# Shaping a minibinder for a luciferase domain-containing protein

The target is a luciferase domain-containing protein, or possibly one domain of it.

Target sequence: MAAAFTLPRRAGEPPRVGSVVPQLQETQKSPAEVYEKVAAWTFSALAGVREEPTRISVPTTRALWLDERVDTVHDDAFMPPSGGREFAHLHADGSMHLHVDGAVAREVHDKGWGCAHPLDPRSCMVYAARDDGEIEVVKRVIVESYRYATGRSIP

Starting binder sequence: MELTREELIEEYLEEFAEFIKEKKDFSNTYEVMKEVHDFVEKLQHKVYKEVGISSKEFYELLYEEVEKNGLDFYLW

Backbone model:
Amino acid sequence: MAAAFTLPRRAGEPPRVGSVVPQLQETQKSPAEVYEKVAAWTFSALAGVREEPTRISVPTTRALWLDERVDTVHDDAFMPPSGGREFAHLHADGSMHLHVDGAVAREVHDKGWGCAHPLDPRSCMVYAARDDGEIEVVKRVIVESYRYATGRSIP
Amino acid sequence: MELTREELIEEYLEEFAEFIKEKKDFSNTYEVMKEVHDFVEKLQHKVYKEVGISSKEFYELLYEEVEKNGLDFYLW
């Protein structure tokens, strides 16, 4: 059995997020500097991933799209439409939607780093990072989403 | 006489298409998106009970209909 995925508890009160779709973060949004750090890492750190416009979120959302030649391990890692390879995306507010293994999703929820999508239980919202320490937590969840889609780790 | 799985899915997609056409000039206001949210939630529940499709399949079918109608329809 692989070691359990664990996160530190997120500090403070949970942010307010939209109760209806699209699920966007309304409070505790990433400061611009933090957003830029997360975005720069997200769109450069994952082999075989390119940035594309999202097919399912507002136009300001930036999507992680898996290159067609990368092998996949879970079909339910991907967002609509059928045959698409968007597996995660970053909202302008700094929050993300992504798919992860069920145990990872439970840890994200239990430690206060995110919540389920209000309609699709496969999707996990990850709350916007507020500082450099929280960036490191969000990166760990992004890596798990990439692993769920591809079976790959990053160094 | 009972409808086939495919016929039931087709009926539900037609119901969705009619709803979406009524919202074609979406303002993306809270009020409109609340209506969209509630409709999709009820439709998903109904389709699951009667046809048993997965969330993956349901949202794929839903977004095929969105694209067919040329709508900007954001759920995430």

All structures and outcomes here come from a structural model, so they are plausible predictions that no experiment has checked.

## 1. K34W/E67V

The starting binder is our first working design. Its Lys34 rests against the target's Val20, while its Glu67 forms a salt bridge with target Arg55 and touches Pro81. What happens when both become hydrophobic in K34W/E67V?

Predicted affinity is much lower, and the model cannot place the mutant reliably. Valine cannot pair with arginine, and tryptophan may be too bulky beside Val20, but either change could be responsible.

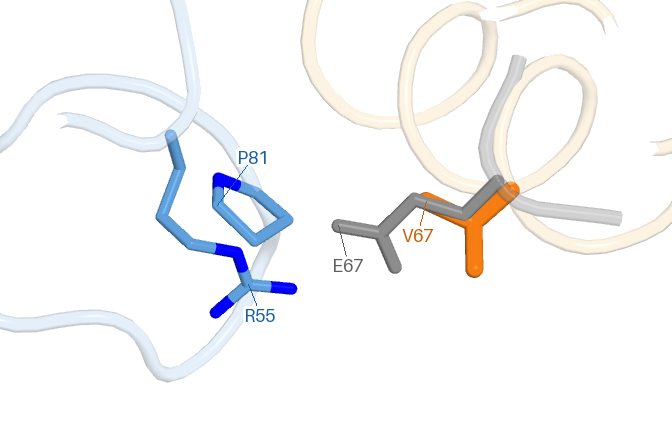
E67V laid onto the earlier pose near target Arg55 and Pro81, with the old side chain gray, the new one orange and target residues blue. Each close-up shows one of several predicted models, with close polar atoms joined by dashes; some don't hold up in repeat predictions, and the text doesn't count them.

## 2. E60K/W76F

Binder Glu60 touches target Ser82. The binder's last residue, Trp76, nestles among target Ile56, Pro80, His89, His97, His117 and Asp120 and hydrogen-bonds to Ser123. How does E60K/W76F fare?

The pair is predicted to be strongly deleterious, leaving no dependable binding mode. Phenylalanine is smaller than tryptophan and has no side-chain hydrogen-bond donor, so it may suit this partly polar pocket poorly. The charge reversal could also contribute.

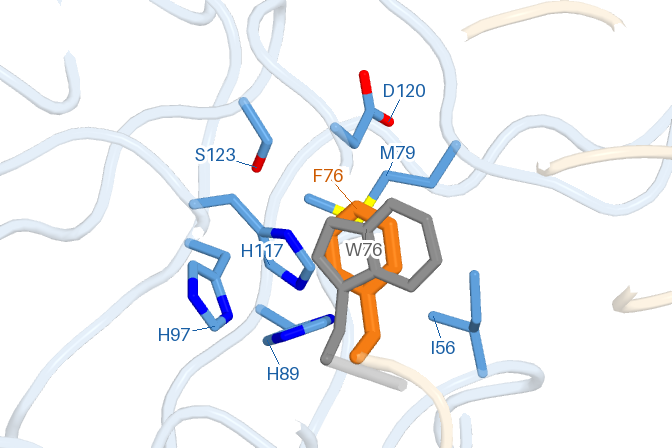
W76F among target Ile56, His89, His97, His117, Asp120 and Ser123.

## 3. Y63D/L75W

Binder Tyr63 lies against target Ile56 and Pro80. Binder Leu75 touches target Val21, and its backbone hydrogen-bonds to Ile56 and His117. What follows from Y63D/L75W?

Predicted binding is far weaker. The binder shifts: Asp63 finds a salt bridge with target Arg55, but Trp75 only leans on Ile56, without the old backbone bonds. Binder Lys34 and His37 lose target Val20, although Asn28 picks up Val21. The new contacts apparently cannot replace the original fit.

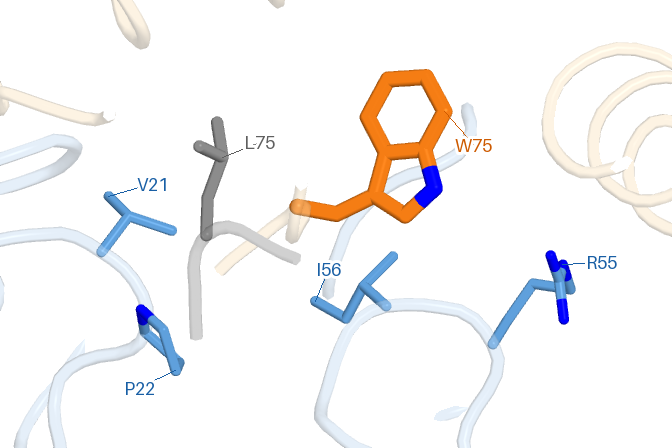
L75W near target Val21, Pro22, Arg55 and Ile56.

## 4. Y30L/M33V

On the binder's second helix, Tyr30 covers target Val20 and Met33 meets target Val21. Can the smaller side chains of Y30L/M33V do the same job?

Predicted affinity drops steeply, and no convincing complex emerges. Both replacements are hydrophobic, but they may lack the reach to cover this target loop.

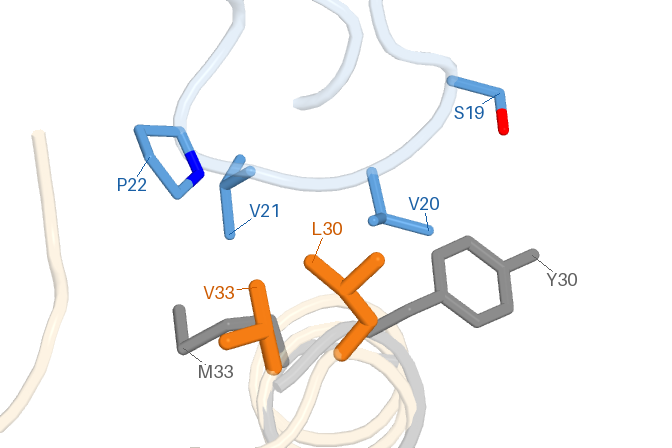
Y30L/M33V laid onto the earlier pose beside target Ser19, Val20, Val21 and Pro22.

## 5. Q44I/S55T

Binder Gln44 just grazes target Leu119, and binder Ser55 sits against target Arg122. What does Q44I/S55T do?

It is predicted to be highly deleterious, with the binder's position left uncertain. Such light contacts do not explain so large a loss. Both new residues branch at the beta carbon, which may unsettle their helices.

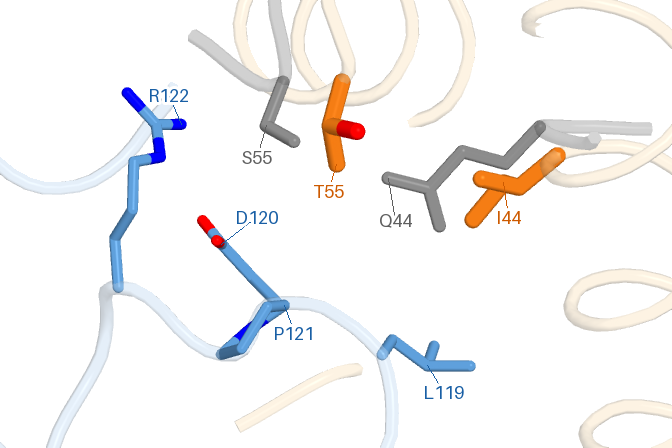
Q44I/S55T near target Leu119, Asp120, Pro121 and Arg122.

## 6. E64D/Y74W

Glu64, on the binder's third helix, only brushes target Ser82. Tyr74, in the binder's tail, lies along target Ser57, Val58 and Pro59. What comes of shortening one and enlarging the other in E64D/Y74W?

Predicted affinity is higher, and this mutant becomes the working design. Asp64 hydrogen-bonds to both the side chain and backbone of Ser82. Trp74 keeps the old contacts, reaches Ile56 and hydrogen-bonds to the Ser57 backbone. Each new side chain seems well placed for its polar partner, so the credit cannot be divided.

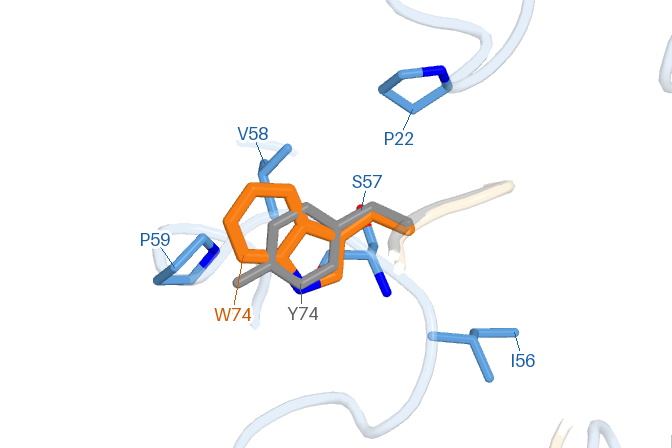
Y74W beside target Ile56, Ser57, Val58 and Pro59.

## 7. K34L/S55H/D64R

Binder Lys34 contacts target Val20, Ser55 now skims target Asp120 and Arg122, and Asp64 holds target Ser82. How does the complex respond to K34L/S55H/D64R?

Binding is predicted to be much weaker, and the model finds no trustworthy arrangement. Long, positive arginine is unlikely to reproduce aspartate's hydrogen bonds, though the other changes may matter too.

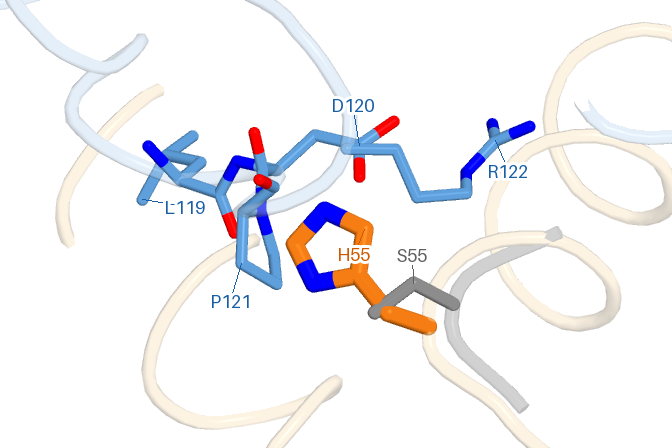
S55H laid onto the earlier pose near target Leu119, Asp120, Pro121 and Arg122.

## 8. E41R/D64I/E67L

These binder positions are all acidic: Glu41 touches target Leu119, Asp64 bonds to Ser82, and Glu67 pairs with Arg55. What if E41R/D64I/E67L replaces them together?

Predicted affinity falls sharply, with no reliable placement. Isoleucine and leucine side chains can form neither hydrogen bonds nor salt bridges, a plausible cause. The part played by Arg41 cannot be separated out.

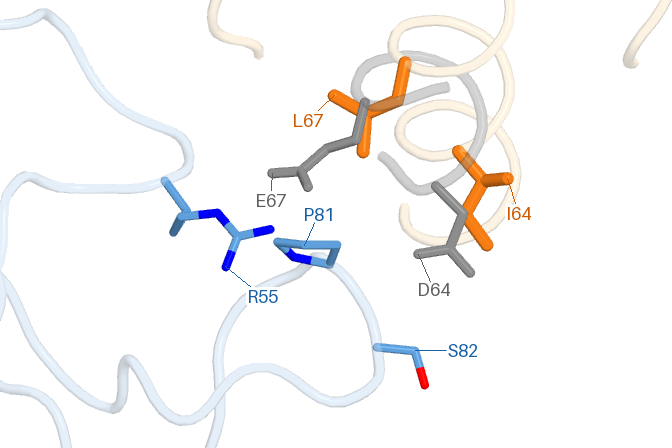
D64I/E67L near target Arg55, Pro81 and Ser82.

## 9. E60M/Y63P/L75V

Binder Glu60 meets target Ser82, Tyr63 spans target Ile56, Pro80 and Pro81, and Leu75 touches target Val21 while bonding through its backbone. Where does E60M/Y63P/L75V lead?

The combination is predicted to be severely deleterious, and the docking is unresolved. Proline is a natural suspect, since it removes an aromatic surface and tends to break helices, but it is not tested alone.

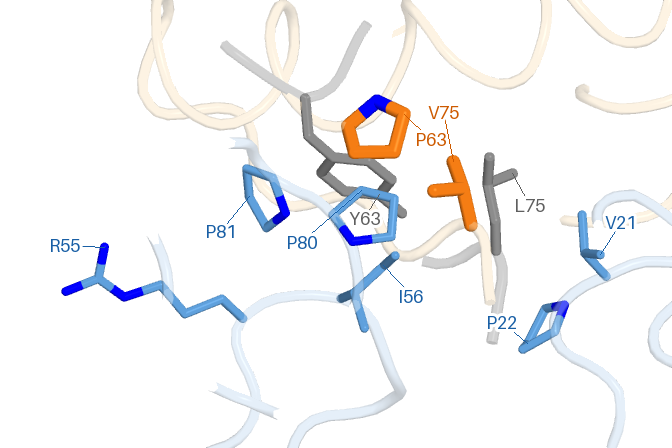
Y63P/L75V near target Val21, Ile56, Pro80 and Pro81.

## 10. Q44E/D64E/W74I

In the working design, Gln44 hydrogen-bonds to the backbone of target Leu119, Asp64 to Ser82, and Trp74 to the backbone of Ser57. What is the effect of Q44E/D64E/W74I?

Predicted binding is weaker, and the binder sits differently. Neither new glutamate keeps a consistent contact, and Ile74 hardly reaches target Ile56. Charged glutamate lacks glutamine's donor group and is longer than aspartate, while isoleucine lacks the broad indole ring. Any of these differences could matter.

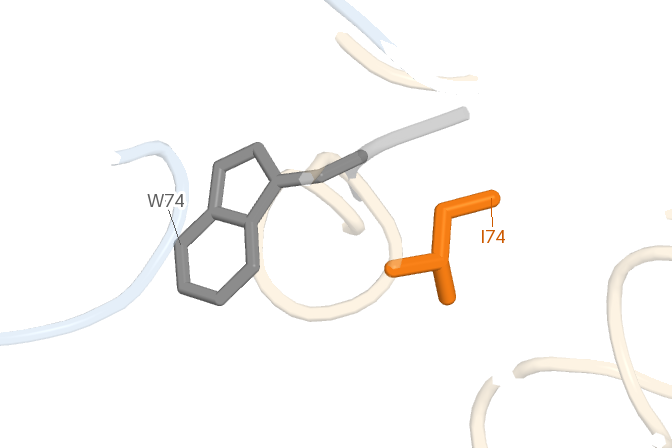
W74I, with the old binder laid onto the new pose and no target residue close enough to draw.

## 11. M33R/K56R/E60F

Binder Met33 touches target Val21 and Pro22, Lys56 lies against target Asp75, Asp76 and Arg122, and Glu60 meets target Ser82. What does M33R/K56R/E60F bring?

These changes are predicted to be beneficial and join the working design. Arg56 hydrogen-bonds to the backbones of target Asp75 and Phe78, Phe60 spreads across target Met79, Pro80, Pro81 and Ser82, and Arg33 keeps only Pro22. A branched hydrogen-bond donor and a ring against a proline-rich loop both make chemical sense, though neither is isolated here.

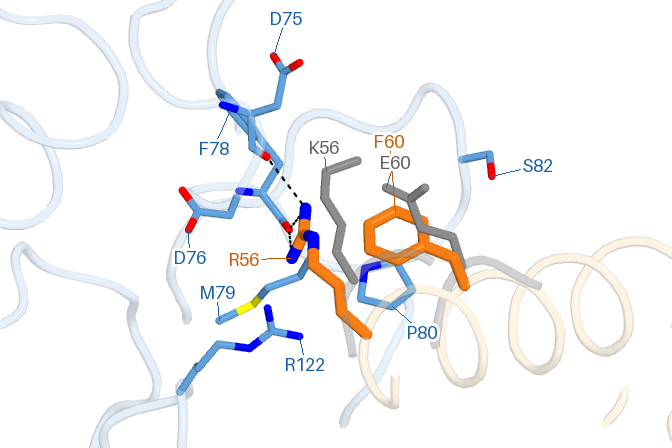
K56R/E60F beside target Asp75, Asp76, Phe78, Met79, Pro80 and Ser82.

## 12. R56K/W74Y/W76Y

Binder Arg56 grips the target backbone at Asp75 and Phe78, Trp74 lies along target Ser57 to Pro59, and Trp76 fills the histidine-lined pocket. Do the related residues of R56K/W74Y/W76Y serve as well?

Predicted affinity is far lower. Lys56 and Tyr74 have no lasting hold on the target. Tyr76 hydrogen-bonds to target His99 and Ser123 but loses its backbone pairing with Ile56, and binder His37 lets go of target Val21. The changes appear to loosen several parts of the interface at once.

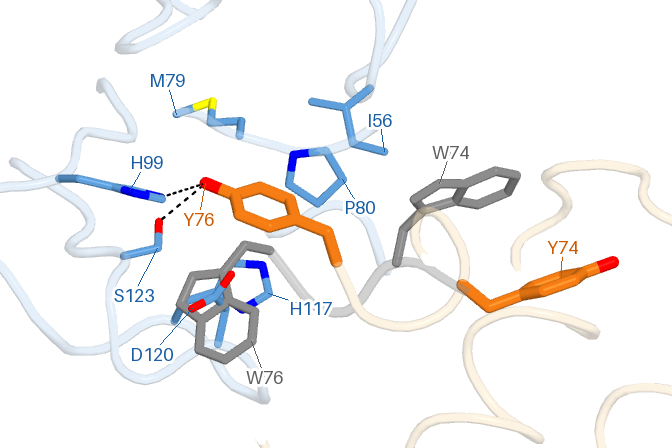
W74Y/W76Y, with the old binder laid onto the new pose, near target Ile56, His99, His117 and Ser123.

## 13. Y30F/H37Y

Binder Tyr30 covers target Val20. Binder His37 sits among target Val20, Val21, Pro118 and Leu119 and hydrogen-bonds to the Val21 backbone. How do the ring swaps of Y30F/H37Y turn out?

The mutant's predicted binding is much weaker. Phe30 still covers Val20, but Tyr37 loses the hydrogen bond and Pro118, and binder Lys34 and Glu41 lose their contacts. This suggests that histidine's compact, polar ring fits better between the target loops, though Y30F may share the blame.

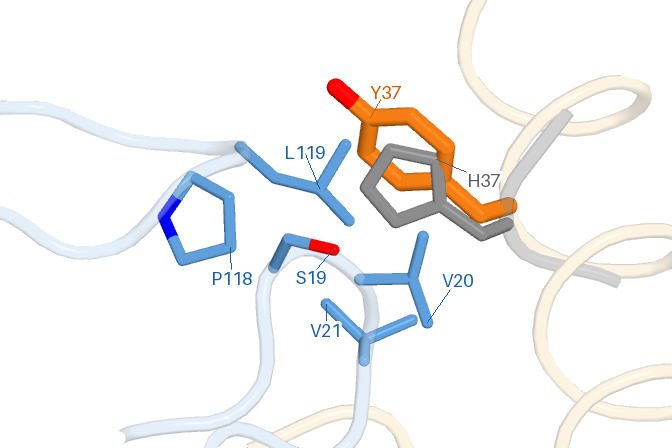
H37Y among target Val20, Val21, Pro118 and Leu119.

## 14. Y59L/W76Y

Binder Tyr59 rests on target Leu119 and Asp120 and hydrogen-bonds to the Leu119 backbone. Binder Trp76 occupies the pocket, its backbone bonded to target Ile56, Ser57 and His91. What results from Y59L/W76Y?

A large loss of affinity is predicted. Leu59 keeps its neighbors but not the hydrogen bond. Tyr76 bonds to target His99, Asp120 and Ser123, and its backbone pairs with Gln23 instead of Ile56. Binder Trp74 loses its Ser57 bond and Leu75 leaves Val21, so a reseated tail may be the problem.

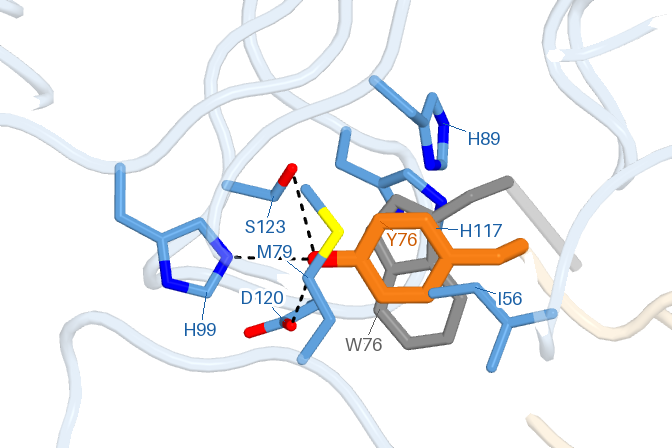
W76Y among target Ile56, His89, His99, His117, Asp120 and Ser123.

## 15. W74Y/W76Y

Binder Trp74 bonds to the backbone of target Ser57, and Trp76 pairs with the backbone of Ile56. What does W74Y/W76Y do with Arg56 and Tyr59 left in place?

It is predicted to be strongly deleterious. Tyr74 lies along target Ser57 to Pro59 and touches Pro22, but makes no hydrogen bond. Tyr76 again turns to target Gln23 and His99, and binder Leu75 again leaves Val21, pointing to the same displacement of the tail.

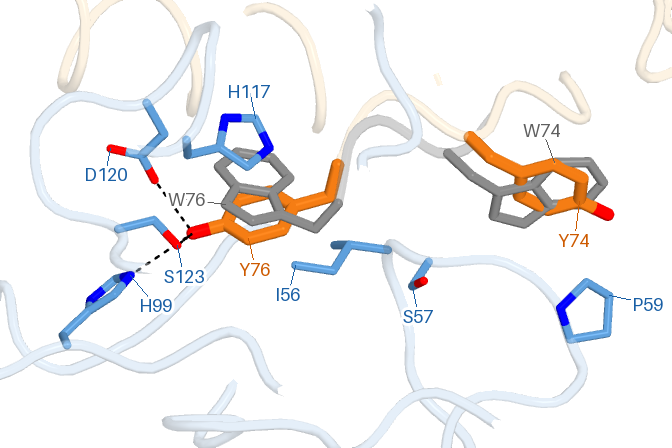
W74Y/W76Y near target Ile56, Ser57, Pro59, His99, His117 and Ser123.

## 16. E41K/Y59L/W76Y

Binder Glu41 touches target Leu119, Tyr59 bonds to that residue's backbone, and Trp76 sits in the pocket. What happens with E41K/Y59L/W76Y?

The mutant is predicted to be about neutral, so the working design stays. Tyr76 now keeps the backbone bonds to target Ile56, Ser57 and His91. Leu59 touches only Asp120, which gains a salt bridge with binder Arg56. Only E41K separates this mutant from mutant 14, so it accounts for the predicted recovery, although Lys41 simply touches Leu119 and the contacts do not reveal how it helps. Tyrosine thus seems tolerable at position 76 when the tail stays seated.

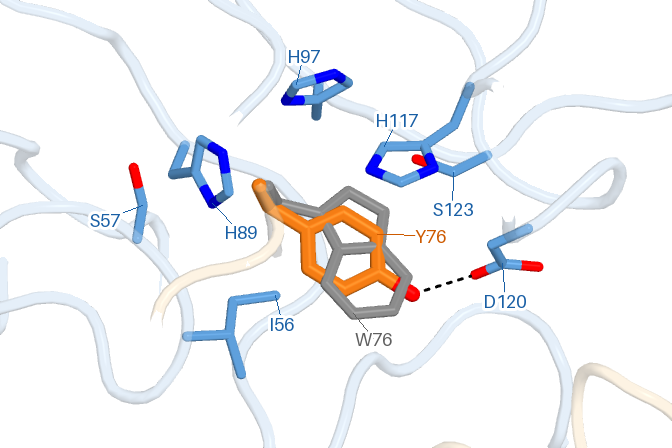
W76Y among target Ile56, Ser57, His89, His97, His117 and Asp120.

## What the target wants

The best design is mutant 11, which carries M33R/K56R/E60F/E64D/Y74W and has higher predicted affinity than the starting binder.

Final sequence: MELTREELIEEYLEEFAEFIKEKKDFSNTYEVRKEVHDFVEKLQHKVYKEVGISSREFYFLLYDEVEKNGLDFWLW

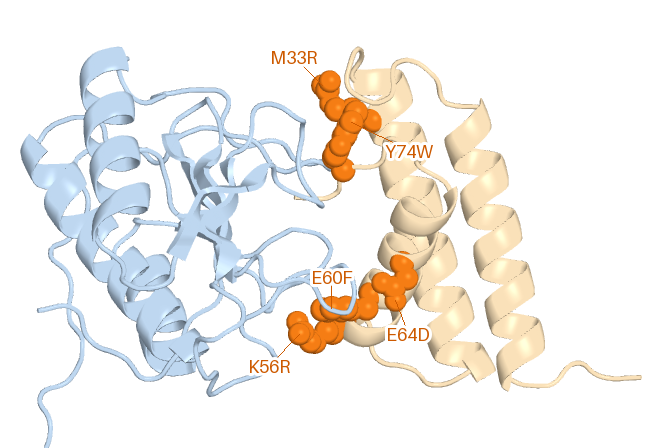
The final complex, with the target pale blue, the binder pale orange and side chains that differ from the start as orange spheres.

The predictions favor a binder tail whose backbone pairs with target Ile56, with Trp74 along Ser57 to Pro59, Leu75 against Val21, and Trp76 in the histidine-lined pocket. On the third helix, they favor Arg56 as a donor to the target backbone, aromatic rings at 60 and 63 against the Pro80 loop, Tyr59 beside Leu119, and a short acid at 64 for Ser82. On the second helix, they favor Tyr30 over target Val20 and His37 bonded to Val21.

They disfavor combinations that displace the tail, put proline or beta-branched residues at helical contacts, enlarge His37, or make positions 64 and 67 hydrophobic. Every mutant carries several changes, so these preferences for individual positions remain inferences.